The target is the carrier domain of nonribosomal peptide synthetase 5 from Aspergillus fumigatus.

Target sequence: ERGLGAVESVRRGLSHVLRLPESQILPASSFRHLGGHSLAAVMLVSVLRRMGFGISVAEVLLLDTVENIAAAVVELS

Starting antibody Fv, numbered sequentially along each chain: VH: QVQLQESGAEVMKPGASVKISCKATGYSISDHRMEWMKQRPGGGLEYIGEIDIEYDIIYYNEKFKGKATFTADTSSNTAYMQLSSLTSEDSAVYYCARLTWYDGYWGQGTTLTVSS VL: DIELTQSPATLSVTPGDSVSLSCRASQSIDDRLHWYQQKSHEPPRLLIKYASELESGIPSRFSGSGSGTDFTLSINSVETEDFGMYFCGQLLQLPLTFGGGTKLEIK

The two are predicted to dock like this:
């Protein structure tokens, strides 16, 4: 159960923000290589928060991959 | 069927404000972001910005900050764009659109003419 | 902002000809390029998504190719209903941007 909801939420959030099909967003996918940048990171943080996950813009940019971002989110209850 | 129906053509004087509406049918505007575009005669499309009610995000292209304001009324399933301090540079056709990675729906366009 | 440059500005052809329209991005956008058709007094209509995926209901004479910065829309055997404006657009980064268009007109 651990990480299954977070990875899917990050993939869904990136799909929304970057306008990509979820099938093109894999656990090893790089936020930057998918077209992510600081504005997209701000939007992703907002989307993830609405899904119940907290993470900072700095963490998104630093961690970069879907799996690393997903491992760092905090459930907001 | 998804459909975006915009308000009718407007003729306005410089300095006035106008509010263009975009009524969605076939889906809830709470579930998809909506983009706004400007197209001058014979010209290309300019992205004004977008409103995303689901995630509480509004983005304005820097070129249109202070010019355009987005609002929405979920009970009527209608989005609005207000254009302020109109000049002749604002004369154009304005579109609302729903542009996802899999589909793209556009309103029929609202022609705005700003003249003395 | 990501600039999209379309060429040529105008393409004059006879029905039955095959044509290619070019769109060039100022930086790599991978396959994140979409093509729209706009006929006079109508809103744009999506033709091709993700550089090469044909939108449902669009005739198979339309096709798209390219990746990175150079993209092509091809129309095999132009029909009279195909005349109009064609725009490329990118939905990868905000602000969304569109090319200046190529007008396909009858010779």
């Amino acid at each position: 159960e651990r990480g299954l909801g977070a990875v899917e939420s990050v993939r869904r959030g990136l799909s929304h923000v970057l306008r990509l099909p979820e099938s093109q967003i894999l656990p090893a996918s790089s936020f930057r290589h998918l077209g992510g940048h600081s504005l997209a990171a701000v939007m992703l943080v907002s989307v993830l928060r609405r899904m119940g996950f907290g993470i900072s813009v700095a963490e998104v940019l630093l961690l970069d991959t879907v799996e690393n971002i997903a491992a760092a989110v905090v459930e907001l209850s | 069927q998804v459909q975006l129906q915009e308000s009718g053509a407007e003729v306005m004087k410089p300095g006035a404000s106008v509010k263009i509406s975009c009524k969605a049918t076939g889906y809830s505007i709470s579930d998809h972001r909506m983009e706004w575009m400007k197209q001058r005669p014979g010209g290309g499309l300019e992205y004004i910005g977008e409103i995303d009610i689901e995630y509480d995000i509004i983005y304005y292209n820097e070129k249109f900050k202070g010019k355009a304001t987005f609002t929405a009324d979920t009970s009527s399933n209608t989005a609005y764009m207000q254009l302020s301090s109109l000049t002749s540079e604002d004369s154009a056709v304005y579109y609302c659109a729903r542009l996802t990675w899999y589909d793209g729906y556009w309103g029929q366009g609202t022609t705005l003419t700003v003249s003395s | 902002d990501i600039e999209l440059t379309q060429s040529p500005a105008t393409l004059s052809v006879t029905p039955g000809d095959s044509v290619s329209l070019s769109c060039r991005a100022s930086q790599s956008i991978d396959d994140r390029l979409h093509w729209y058709q706009q006929k006079s007094h109508e809103p744009p209509r999506l033709l091709i998504k993700y550089a090469s995926e044909l939108e449902s209901g669009i005739p198979s004479r339309f096709s798209g190719s390219g990746s990175g910065t150079d993209f092509t829309l091809s129309i095999n055997s132009v029909e009279t209903e195909d005349f109009g404006m064609y725009f490329c657009g990118q939905l990868l980064q905000l602000p969304l941007t569109f090319g200046g268009g190529t007008k396909l007109e009858i010779k």

All structures and changes in binding described here are computed predictions rather than measurements.

The first candidate carries heavy Y55Q. The tyrosine, in CDR-H2, lies against H16, V47 and R50 on the target's helices. The complex with this variant is predicted to be far weaker than that with the parent, here the starting design. The variant cannot be placed reliably, so its contacts are unknown. A flexible, polar glutamine is probably a poor replacement for a broad ring on this partly hydrophobic surface.

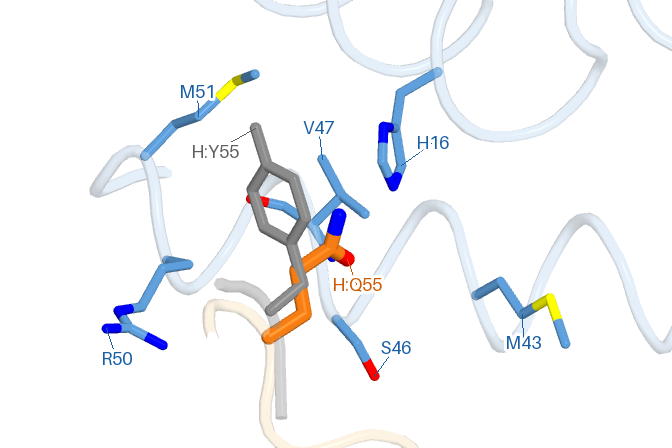
Heavy Y55Q laid onto the parent's pose near target H16, V47 and R50, with the old side chain gray, the new one orange and target residues blue. In every panel, a dashed line is a polar contact in that particular model; the text follows the consensus of the predictions, so the two can differ.

Light Y50F changes a CDR-L2 tyrosine that hydrogen bonds to the backbone of target R19. Its predicted effect on binding is favorable, and this candidate becomes the parent. Phenylalanine gives up the bond and rests against target L20. A hydroxyl must shed water to bond at an interface, so its net value can be small, and a nonpolar ring may suit the leucine better.

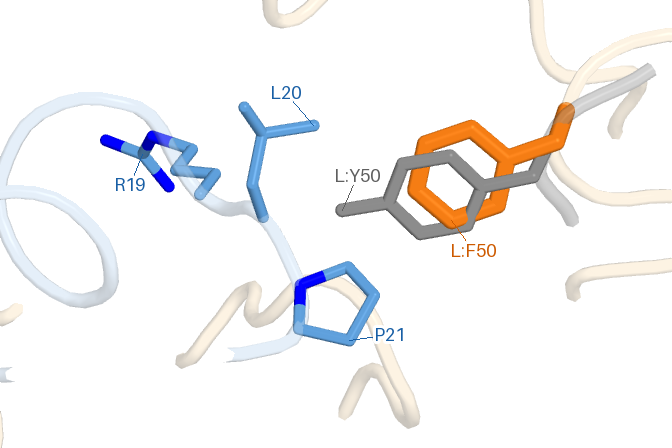
Light Y50F beside target R19, L20 and P21.

Heavy E54K reverses a charge in CDR-H2, where the glutamate's backbone hydrogen bonds to target R50. The candidate is predicted to be on par with the parent, which stays. Lysine keeps that bond and adds a salt bridge to target E1. An ion pair with a chain terminus, likely mobile and wet, may be worth little.

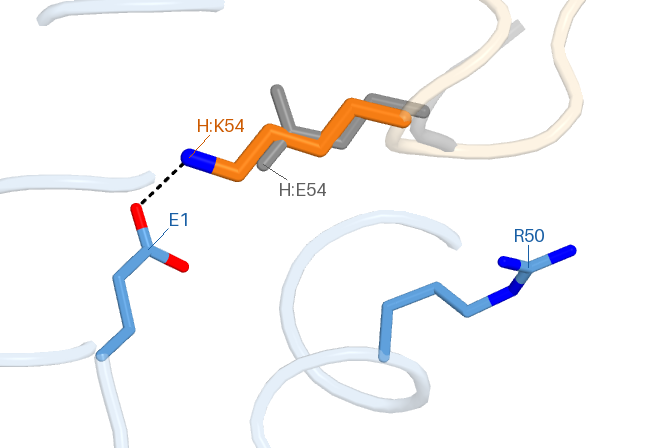
Heavy E54K with target E1 and R50.

Heavy W101V replaces the CDR-H3 tryptophan that covers the target loop at R19, L20 and P21. The substitution leaves a weaker predicted binder and is dropped. Valine reaches the same residues, and heavy Y55 even gains contact with target M51. The likely difference is area, since a small branched side chain buries much less of the loop than an indole does.

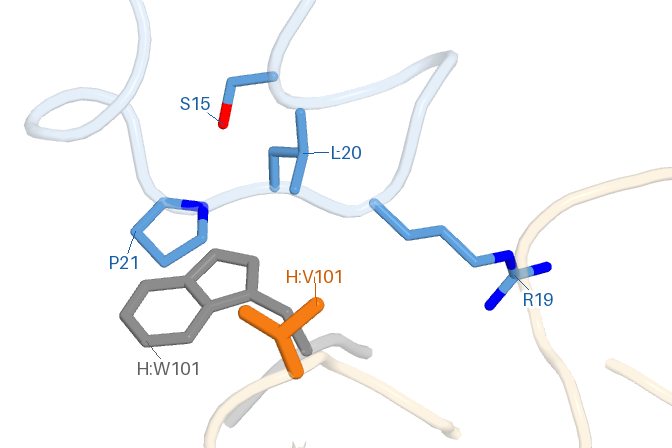
Heavy W101V against target S15, R19, L20 and P21.

Light D30S alters a CDR-L1 aspartate that only grazes target H33. The variant is predicted to bind more tightly than the parent and takes its place. Serine makes no lasting contact with the target, so contacts do not explain the gain. Removing a poorly paired charge from the rim of the interface is one possibility.

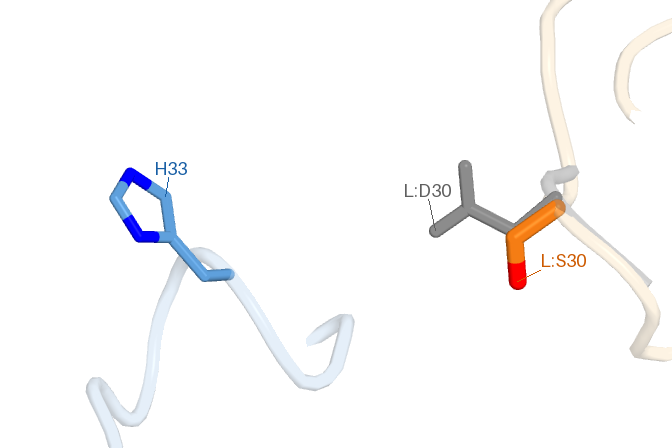
Light D30S near target H33.

Heavy Y102E changes a CDR-H3 tyrosine that has no persistent contact with the target. The computed effect on binding is favorable, and this candidate is the new parent. The glutamate stays clear of the target too, leaving the reason open. It could influence the loop that carries heavy W101, or favor the target's arginines from a distance.

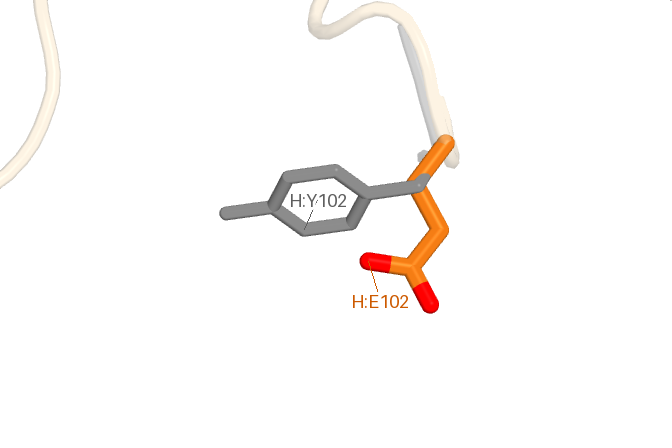
Heavy Y102E, with no target residue close enough to draw.

In light L96T, the residue replaced is a CDR-L3 leucine lying against target R19. The prediction is a poorer binder, and the parent is kept. Threonine hardly reaches R19. The arginine also loses its backbone hydrogen bond from heavy L99 and its contact with light L91, while heavy I57 parts from target S46. Leucine's nonpolar bulk seems to hold R19 where its other partners can meet it.

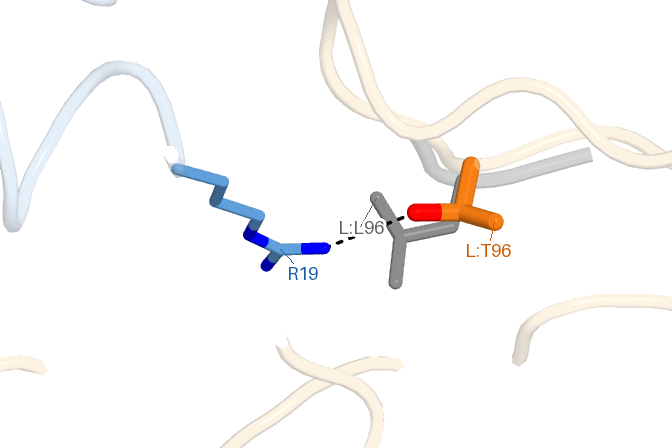
Light L96T beside target R19.

Heavy Y55G removes the ring that, in the current parent, spans target H16, V47, R50 and M51. This leaves a far weaker predicted binder, which is discarded. Glycine only brushes the helices, and both heavy Y59 and light L94 lose target M43. A new hydrogen bond from the backbone of heavy I53 to target R50 does not compensate. As with glutamine, the likely cause is the loss of a large, flat surface.

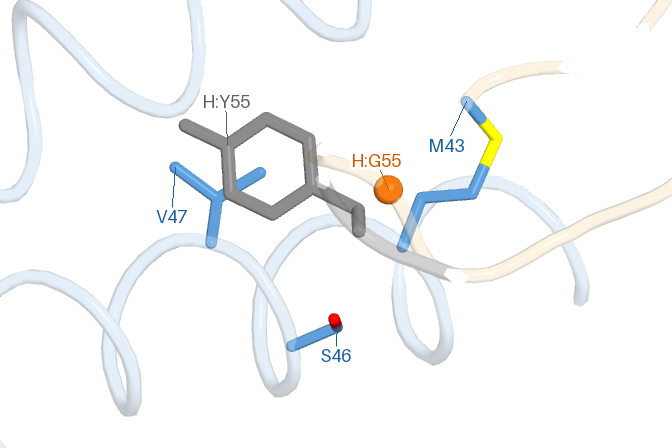
Heavy Y55G near target M43, S46 and V47, with the old binder laid onto the new pose.

Heavy E54K now returns on the current parent, where the glutamate sits near the like charge of target E1 and bonds through its backbone to target R50. The variant is predicted to bind about as tightly as the parent, which remains. The backbone bond persists, but this time lysine forms no salt bridge. The charge here appears to matter little.

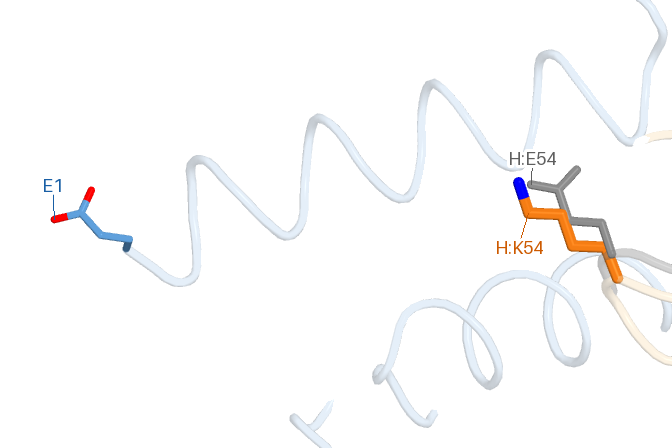
Heavy E54K near target E1.

Light R32I replaces a CDR-L1 arginine that hydrogen bonds to the backbones of target L18 and L34 and leans on L20. The predicted effect is strongly detrimental, so the arginine stays. Isoleucine keeps the L20 contact but cannot make either bond. Light Q93 gains a bond to the backbone of target G35, and heavy Y55 loses target M51. The arginine's value probably lies in bridging two stretches of backbone, which no hydrocarbon side chain can do.

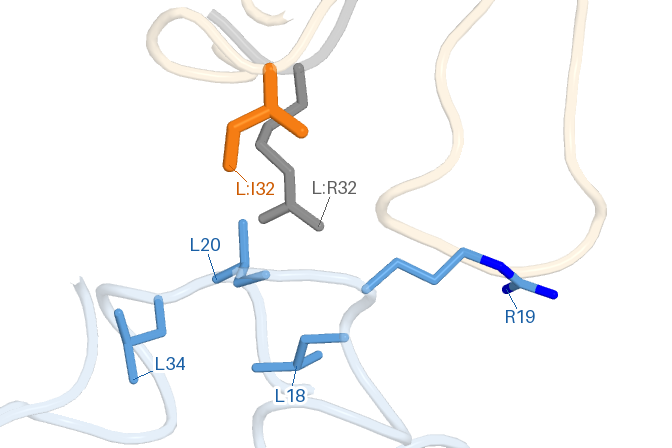
Light R32I among target L18, R19, L20 and L34.

Heavy D56F changes a CDR-H2 aspartate that forms a salt bridge with target R50. By prediction the candidate is on par with the parent, and it is not adopted. Phenylalanine lies against R50 instead. Either the ring contact repays the lost ion pair, or neither contributes much.

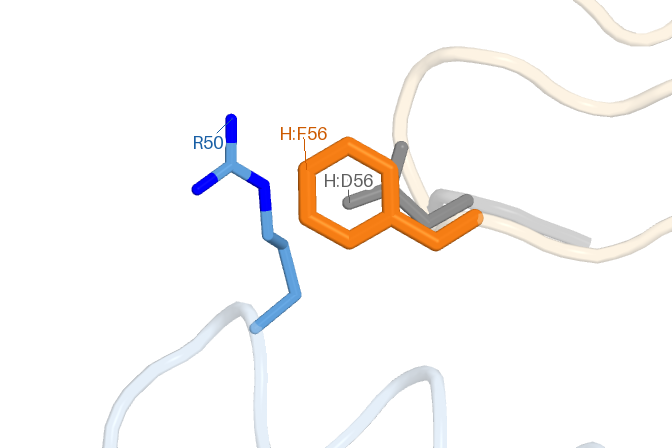
Heavy D56F beside target R50.

Light L96R puts an arginine in place of the leucine that flanks target R19. The result is a weaker predicted binder, and the parent stands. The two positive charges now sit close together, heavy L99 loses its backbone bond to R19, and heavy Y55 loses target M51. Repulsion probably adds to the cost of giving up a nonpolar neighbor for R19.

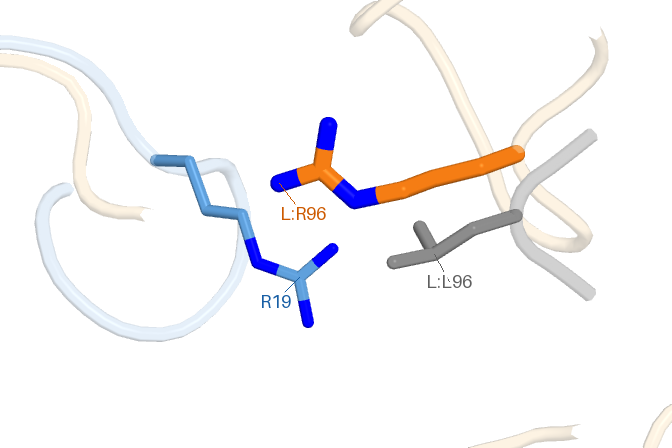
Light L96R next to target R19.

Light E53T concerns a CDR-L2 glutamate that does not stably engage the target. The modelled complex is about as tight as the parent's, and the substitution is not kept. Threonine makes no lasting contact either, consistent with a position outside the binding surface.

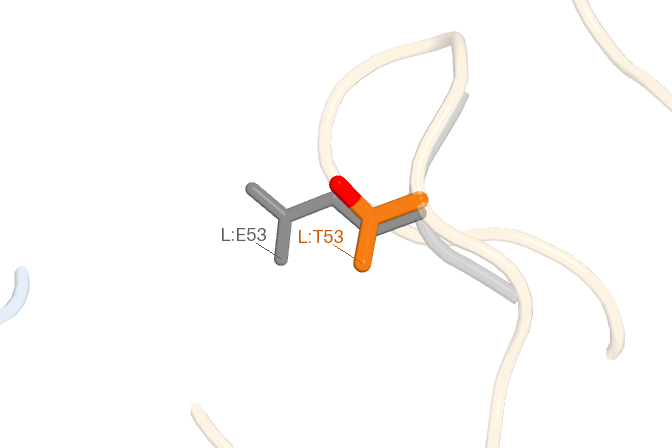
Light E53T, with no target residue within drawing range.

Heavy R33H replaces a CDR-H1 arginine that hydrogen bonds to both the backbone and the side chain of target H16. It also lies against H16 and R19, despite sharing the latter's charge. The predicted effect on binding is severely detrimental, and the parent is retained. Histidine still touches both residues, but the hydrogen bonds vanish and heavy Y59 loses target M43. Arginine's reach and multiple donors seem to outweigh the repulsion, which acidic binder residues around R19 may soften.

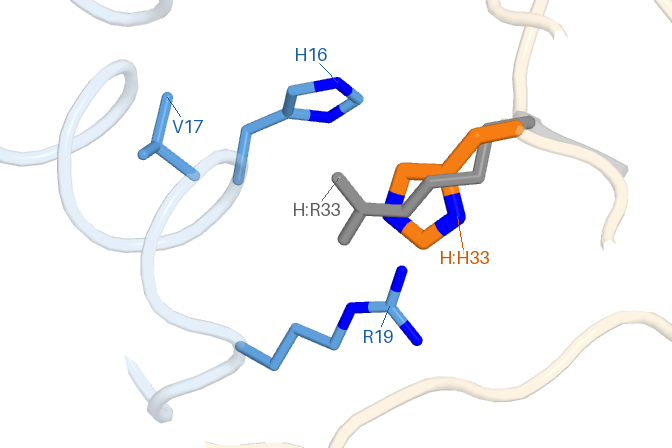
Heavy R33H with target H16, V17 and R19.

Light E55Q neutralizes a CDR-L2 glutamate with no regular partner on the target. The candidate is expected to match the parent, which is unchanged. Glutamine also stays out of contact, so this charge seems to have little bearing on the interface.

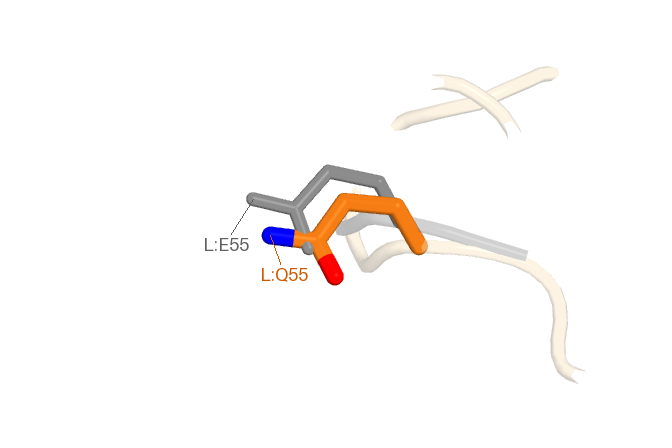
Light E55Q, with no target residue near enough to show.

Light L96F swaps the leucine against target R19 for an aromatic ring. This leaves an equally good predicted binder, and leucine is kept. Phenylalanine maintains the R19 contact, although light L91 loses its own and heavy Y55 loses target M51. The backbone bond from heavy L99 to R19 survives, as it does not with threonine or arginine. This suggests that the position needs a sizable nonpolar side chain to support that bond.

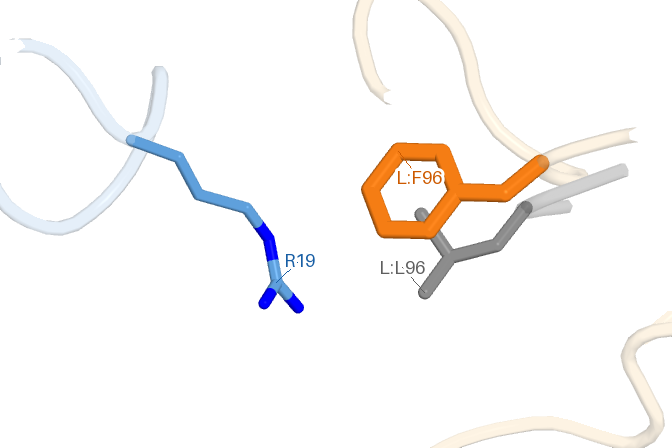
Light L96F against target R19.

Heavy D56K turns the aspartate paired with target R50 into a positive residue. The variant is predicted to bind about as tightly as the parent and is not carried forward. Lysine lies along R50 despite their like charges. With acidic, aromatic and basic residues all faring alike, the salt bridge is probably dispensable, perhaps because water screens it.

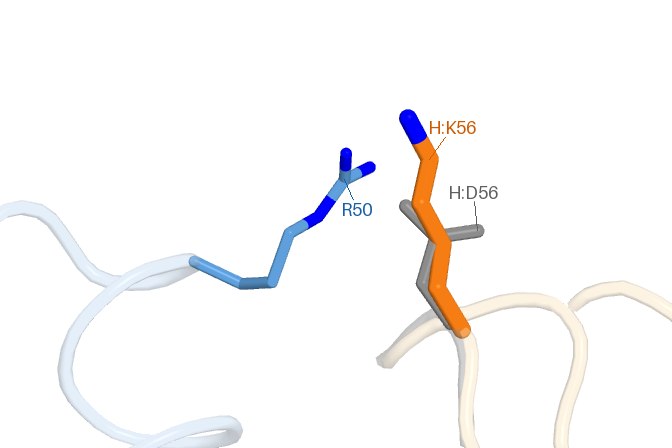
Heavy D56K alongside target R50.

Heavy E54Q removes the charge from the glutamate that sits near target E1 and bonds through its backbone to target R50. The computed effect on binding is neutral, and the parent stays. Glutamine relieves the like-charge pairing and keeps the bond. As with lysine, the likely explanation is that this position works through its main chain.

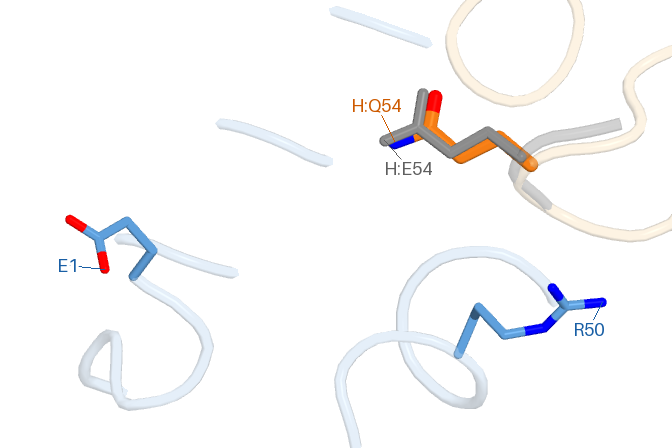
Heavy E54Q with target E1 and R50.

The best design overall carries light Y50F, light D30S and heavy Y102E. It is predicted to bind far better than the starting design, and its interface is modelled with confidence.

Final sequence: VH: QVQLQESGAEVMKPGASVKISCKATGYSISDHRMEWMKQRPGGGLEYIGEIDIEYDIIYYNEKFKGKATFTADTSSNTAYMQLSSLTSEDSAVYYCARLTWEDGYWGQGTTLTVSS VL: DIELTQSPATLSVTPGDSVSLSCRASQSISDRLHWYQQKSHEPPRLLIKFASELESGIPSRFSGSGSGTDFTLSINSVETEDFGMYFCGQLLQLPLTFGGGTKLEIK

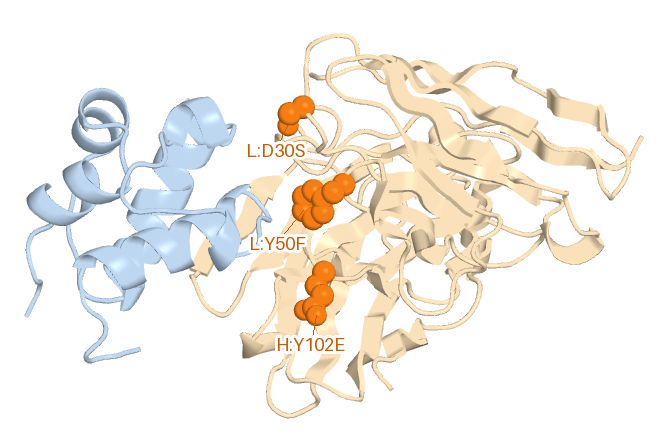
The whole final complex, with the target pale blue, the binder pale orange and the side chains that differ from the start as orange spheres.

The predictions favor a binder that surrounds target R19. Heavy E35 and E50 form salt bridges with it, although neither is varied here, and heavy L99 offers a backbone hydrogen bond. Light position 96 should supply a sizable nonpolar neighbor, leucine or phenylalanine, rather than a small polar or positive one. Over the adjoining target L20 and P21, the favored residues are tryptophan at heavy 101 and phenylalanine at light 50.

The largest predicted losses mark the side chains most worth preserving. Heavy R33 bonds to target H16, light R32 bonds to the backbones of target L18 and L34, and heavy Y55 spreads its ring across target H16, V47 and R50. Replacements that lose those hydrogen bonds or that broad surface are best avoided. Heavy I57, heavy Y59 and light L94 cover the hydrophobic patch at target L39 and M43, but their importance is untested.

At the edges, the predictions favor serine at light 30 and glutamate at heavy 102, for reasons the contacts do not reveal. Heavy 54 and 56 and light 53 and 55 tolerate every substitution tried, and adjusting charges toward target E1 or R50 brings no predicted gain.